# Designing a minibinder against GTPase Obg

The target is the Obg domain of GTPase Obg from *Dehalococcoides mccartyi*.

Target sequence: MFDRVEINIKAGDGGSGKVSFRREKFVPYGGPDGGDGGDGGNVYLEADSGLYSLLNFKHKRVHKASNGEGGMGSRCTGHNGADLVIKVPVGTVATILEENGQKRVLADLAADGDRTLVAHGGQGGLGNTHFVSSTNQAPMLAQKGQPGGEYDLILELKLI

Starting binder: QAARDAYLASQMNPEELKIKLIELQLMVRQYERKGKFEKAAEVRRHFENYRDAGGMDVTDEEVNEKFVIDLQ

All structures here are predicted, and every verdict on binding is computed from them rather than measured.

## Helix 2 and the C-terminal segment

Q: The first mutant combines E16T, N64Q, I69V and L71I. Binder E16 rests against target S133, the N64 backbone hydrogen-bonds to target K144, and I69 contacts target M140, which L71 only grazes. How does it compare with the start?

A: It outperforms the start in silico and becomes the running best. Q64 keeps the backbone bond, T16 only skims the target, V69 adds target L141, and binder M27 meets target M140. Extra nonpolar contact may help, but no single change can be credited.

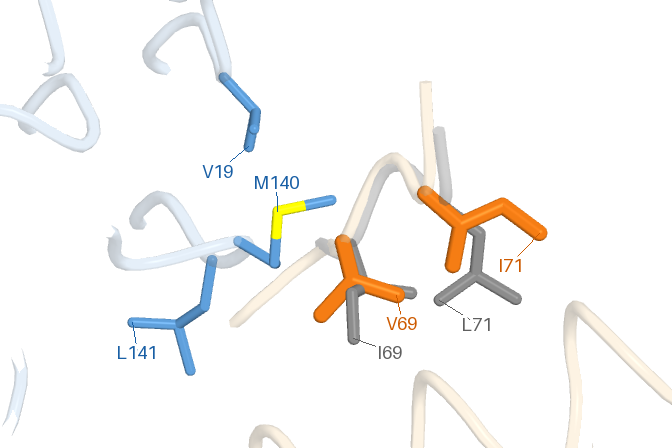
I69V and L71I, with old side chains gray, new ones orange, and target V19, M140 and L141 blue. Each close-up shows one of several predicted models, with close polar atoms joined by dashes; the description keeps to bonds found in a majority of the models.

Q: Binder Q11 brushes target T135, and I22 brushes target L141. What follows from Q11M with I22K?

A: The pair is predicted to diminish binding sharply, leaving no reliable bound arrangement. A charge beside the target's leucine is a plausible cause, though Q11M could contribute.

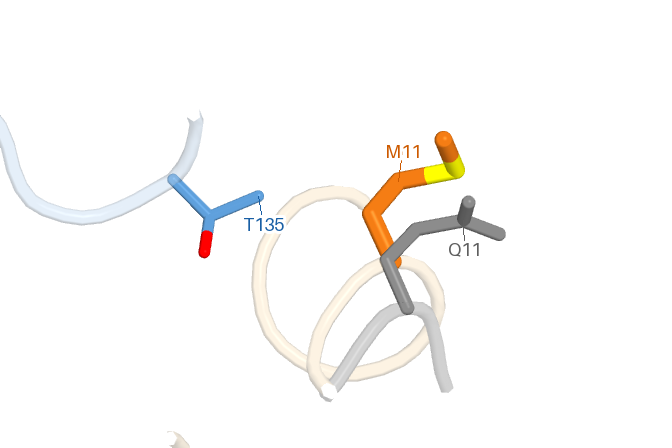
Q11M beside target T135.

Q: Binder E23 hydrogen-bonds to target N136 and the M140 backbone, while F67 lies against target F131, L141 and Q143. How do E23F and F67W fare together?

A: They underperform badly in silico, and the binder cannot be confidently placed. Phenylalanine cannot make glutamate's hydrogen bonds, and tryptophan may be too bulky; either could be responsible.

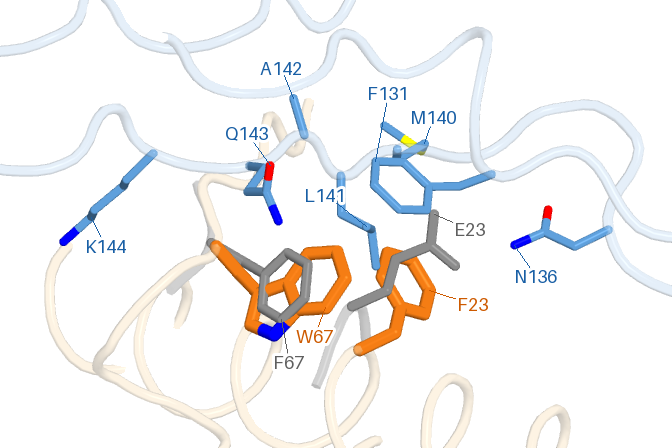
F67W and E23F among target F131, N136, M140 and L141.

Q: Binder T16 skims target S133 and T135, K20 skims target N136, V69 contacts target M140 and L141, and I71 grazes that methionine. What do T16I, K20R, V69S and I71T do?

A: Predicted binding is greatly diminished, with no dependable pose. Placing polar serine and threonine beside target M140 may be costly, but the helix changes cannot be excluded.

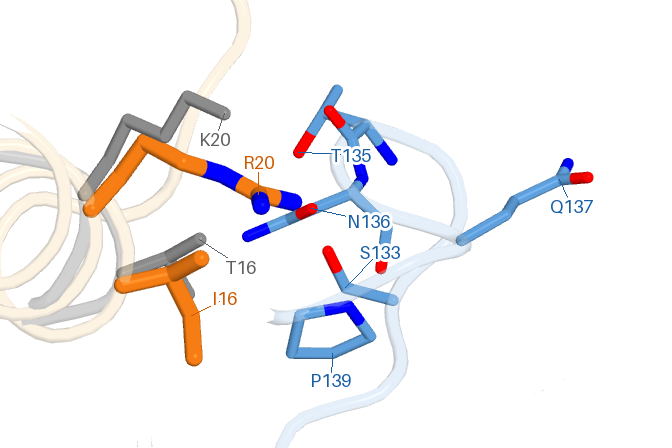
K20R and T16I, overlaid on the earlier pose, near target S133, T135 and N136.

## The strand and its neighbors

Q: Binder D70 leans on target V19 and pairs backbones with target M140. What is the effect of D70W?

A: The mutant underperforms in silico, and its placement is uncertain. Tryptophan retains the same backbone groups, so its bulk or the lost charge is the likelier problem.

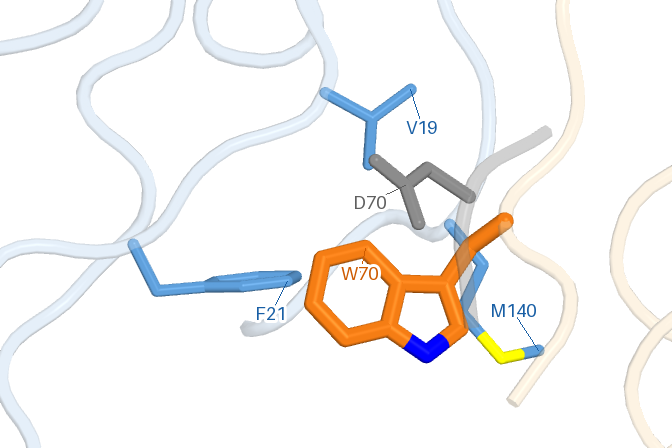
D70W near target V19, F21 and M140.

Q: F67Y adds a hydroxyl to the binder ring lying against target F131, L141 and Q143. Does it matter?

A: It is predicted to boost binding, and Y67 joins the running best. Tyrosine preserves the aromatic ring and touches the same residues, so the contacts do not explain the gain.

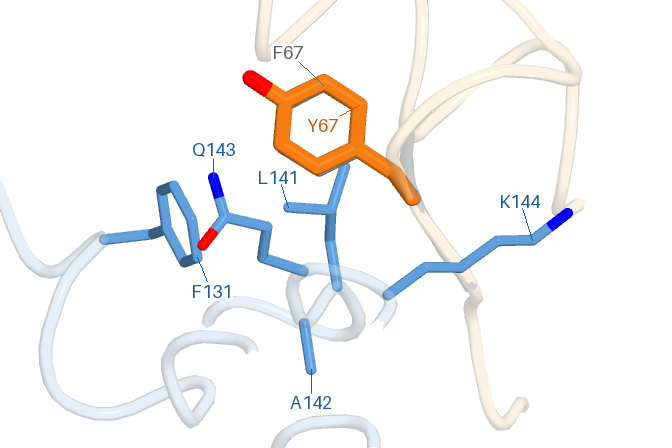
F67Y against target F131, L141 and Q143.

Q: Binder H46, in helix 3, has no lasting target contact, whereas Y67 covers target F131, L141 and Q143. What happens with H46R and Y67K?

A: In silico, the mutant underperforms by a wide margin and yields no trustworthy complex. Replacing a ring with a charge on a largely nonpolar patch probably hurts, although H46R is not tested separately.

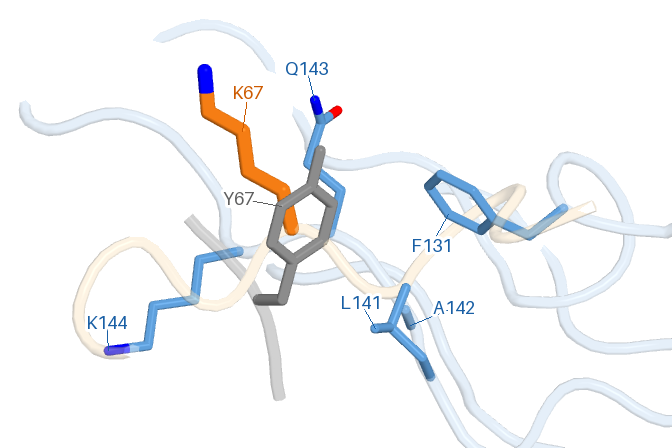
Y67K, overlaid on the earlier pose, near target F131, L141 and Q143.

Q: Binder I71, in the loop after the strand, only grazes target M140. How does I71Q fare?

A: This change is predicted to diminish binding severely, and no clear pose emerges. The position may need nonpolar character, though so faint a contact hardly explains the size of the loss.

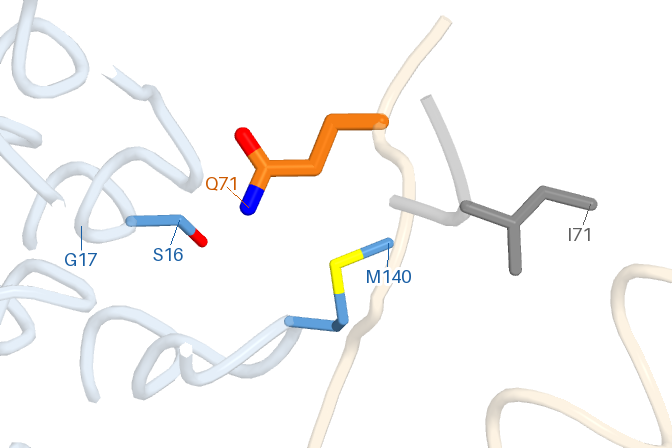
I71Q, overlaid on the earlier pose, near target S16, G17 and M140.

Q: On the binder's strand, K66 pairs backbones with target K144. What does K66F do?

A: It outperforms the running best in silico and is carried forward. F66 settles against target F131, L141, A142 and Q143. Y67 leaves the first two and hydrogen-bonds to the backbone of target G17, while binder E65 takes over the K144 pairing. Binder I22 gains target L141, and M27 loses target M140. The strand appears to slip by one residue, letting phenylalanine cover the nonpolar patch while tyrosine finds a polar partner.

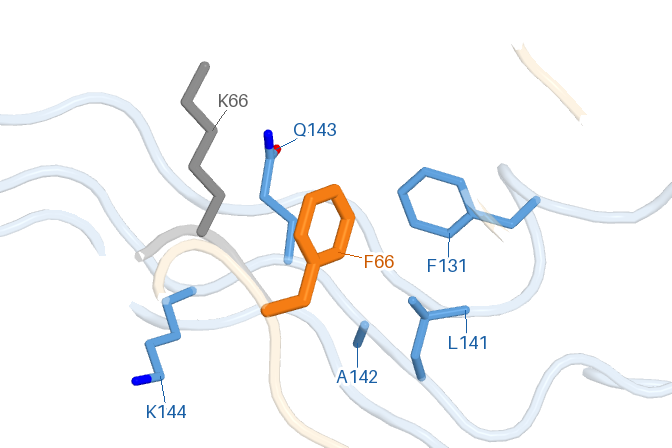
K66F beside target F131, L141, A142 and Q143.

Q: Binder I22 contacts target L141, E23 bonds to target N136 and M140, E65 pairs with target K144, and F66 covers the target's F131 patch. What comes of I22R, E23R, E65D and F66V?

A: Together they are predicted to diminish binding steeply, with no credible docking. Charge beside a leucine, charge reversal at 23 and loss of the ring could each contribute.

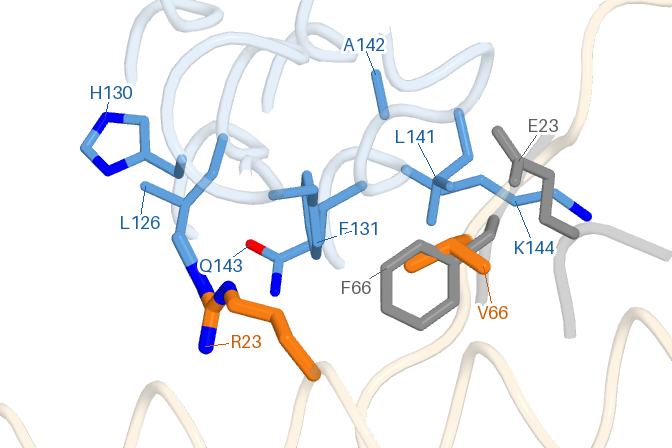
F66V and E23R near target H130, F131 and L141.

## The flanks of the interface

Q: Binder T16 lightly touches target S133 and T135, and I71 now has no persistent target contact. How do the reversions T16E and I71L perform?

A: They boost predicted binding, and both enter the running best. E16 again rests against target S133, and L71 brushes target M140. Glutamate's longer reach or leucine's shape could account for the gain.

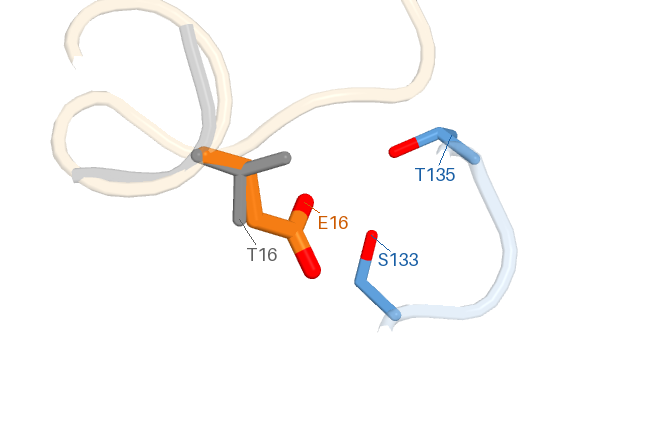
T16E beside target S133 and T135.

Q: Binder Q64, in helix 4, hydrogen-bonds through its backbone to target K144. What results from Q64L?

A: Predicted binding is essentially unchanged, so Q64 stays. L64 makes the same bond, suggesting that the side chain matters little.

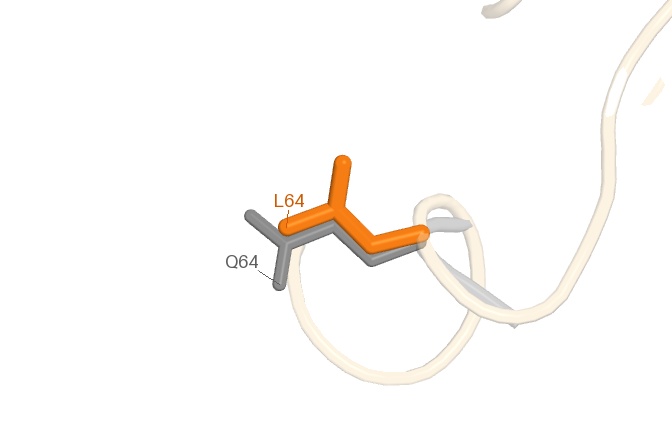
Q64L, with no target residue near enough to draw.

Q: Binder V69 now contacts target V19 and M140 and pairs backbones with the latter. How does V69L compare?

A: It roughly ties in silico, and V69 is kept. Leucine reproduces these contacts, so the site seems to accept either aliphatic side chain.

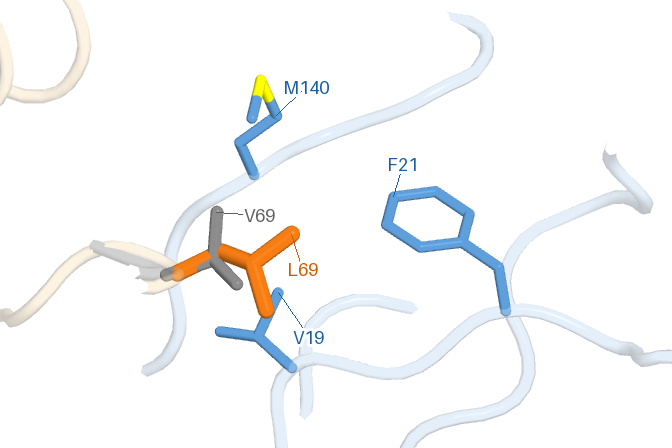
V69L near target V19, F21 and M140.

Q: Binder L71 just reaches target M140. What is expected of L71Y?

A: The mutant underperforms in silico. Y71 sits more firmly on target M140, but binder I22 loses target L141 and Y67 no longer nestles against target G17. Accommodating the ring may disturb the fit elsewhere.

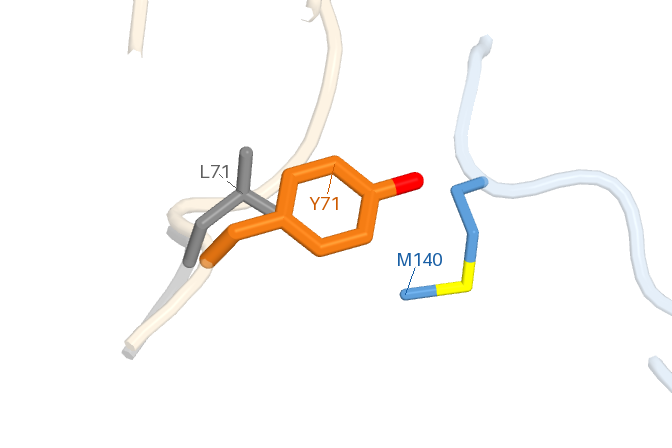
L71Y beside target M140.

Q: Binder E65 shares a backbone hydrogen bond with target K144. Does E65L alter the prediction?

A: Computed binding holds about level, and E65 remains. The bond survives with leucine, so the negative charge appears dispensable.

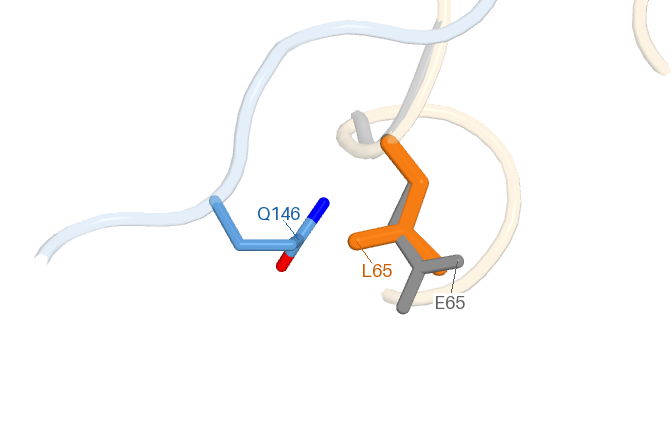
E65L near target Q146.

Q: L71V shortens the binder side chain that brushes target M140. What follows?

A: Valine is predicted to diminish binding. It makes no sustained target contact, perhaps because it is too short. Alongside the glutamine and tyrosine results, this suggests a preference for a leucine-sized aliphatic group.

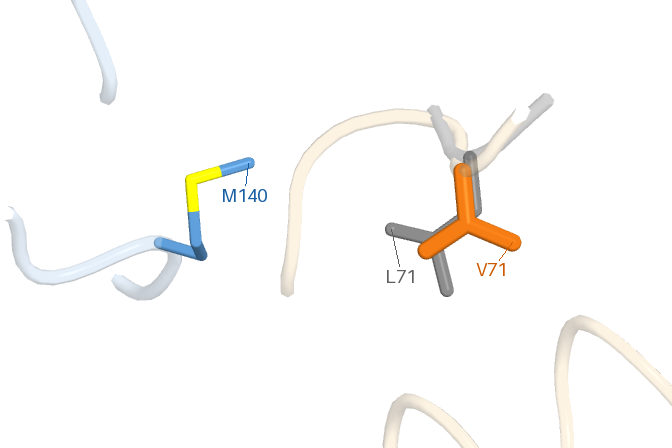
L71V near target M140.

## The two faces of the strand

Q: Binder Y67 hydrogen-bonds to the backbones of target G17, V19 and A142, and lies against these and K144. Binder V69 contacts target V19 and M140. How do Y67E and V69A fare?

A: The pair underperforms in silico. Both backbone pairings persist, and E67 bonds to target S16, but it loses target G17 and V19, while A69 gives up its nonpolar contact with target M140. The smaller side chains probably bury less surface, though their effects cannot be separated.

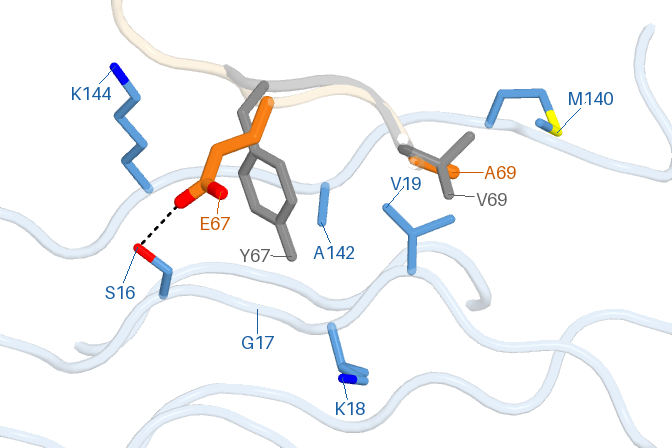
Y67E and V69A among target S16, G17, V19 and M140.

Q: Binder F66 covers target F131, L141, A142 and Q143. What does F66R do?

A: It is predicted to diminish binding heavily. R66 leaves the patch and pairs with target K144 in place of E65, and Y67 returns to target F131. Binder E16 and I22 lose their contacts, although E23 and M27 gain contact with target M140. The strand seems to slip back, presumably because arginine, like lysine, suits the nonpolar patch poorly.

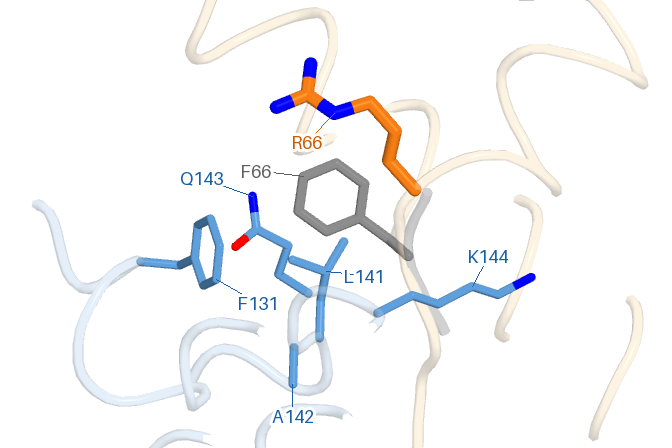
F66R near target F131, L141 and K144.

## The whole interface

The overall best carries N64Q, K66F, F67Y and I69V. It far outperforms the start in silico, and its interface is predicted with confidence.

Final binder: QAARDAYLASQMNPEELKIKLIELQLMVRQYERKGKFEKAAEVRRHFENYRDAGGMDVTDEEVQEFYVVDLQ

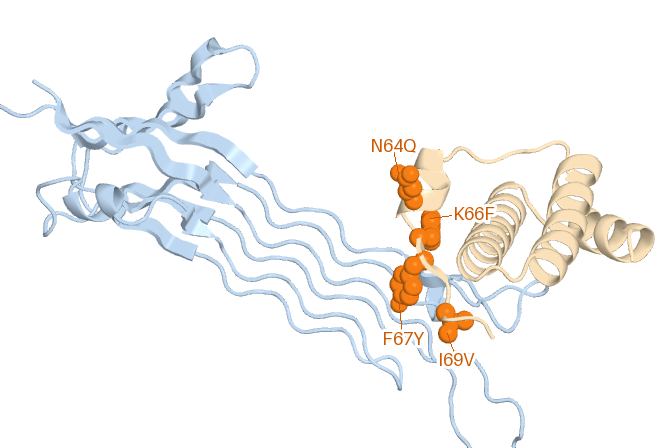
The final complex, with the target pale blue, the binder pale orange and side chains that differ from the start as orange spheres.

The predictions favor a binder strand and flanking residues that pair backbones with target M140, A142 and K144. On one face, they favor phenylalanine at binder position 66 over target F131 and L141. On the other, they favor tyrosine at 67 reaching target G17 and V19, with valine or leucine at 69. Leucine is the preferred choice at 71, while 64 and 65 bond through their backbones and tolerate substitution.

In the modelled complex, binder helix 2 adds nonpolar I19 and I22 against target L141, E23 bonding to target N136 and M140, and E16 against target S133, though none is tested alone.

The predictions disfavor a positive charge at 66 and glutamine, tyrosine or valine at 71. Tryptophan at 70 is also disfavored, though it is tested only before the strand shifts. Charges at 22 or 67 and replacement of E23 look risky too, on the evidence of combined changes only.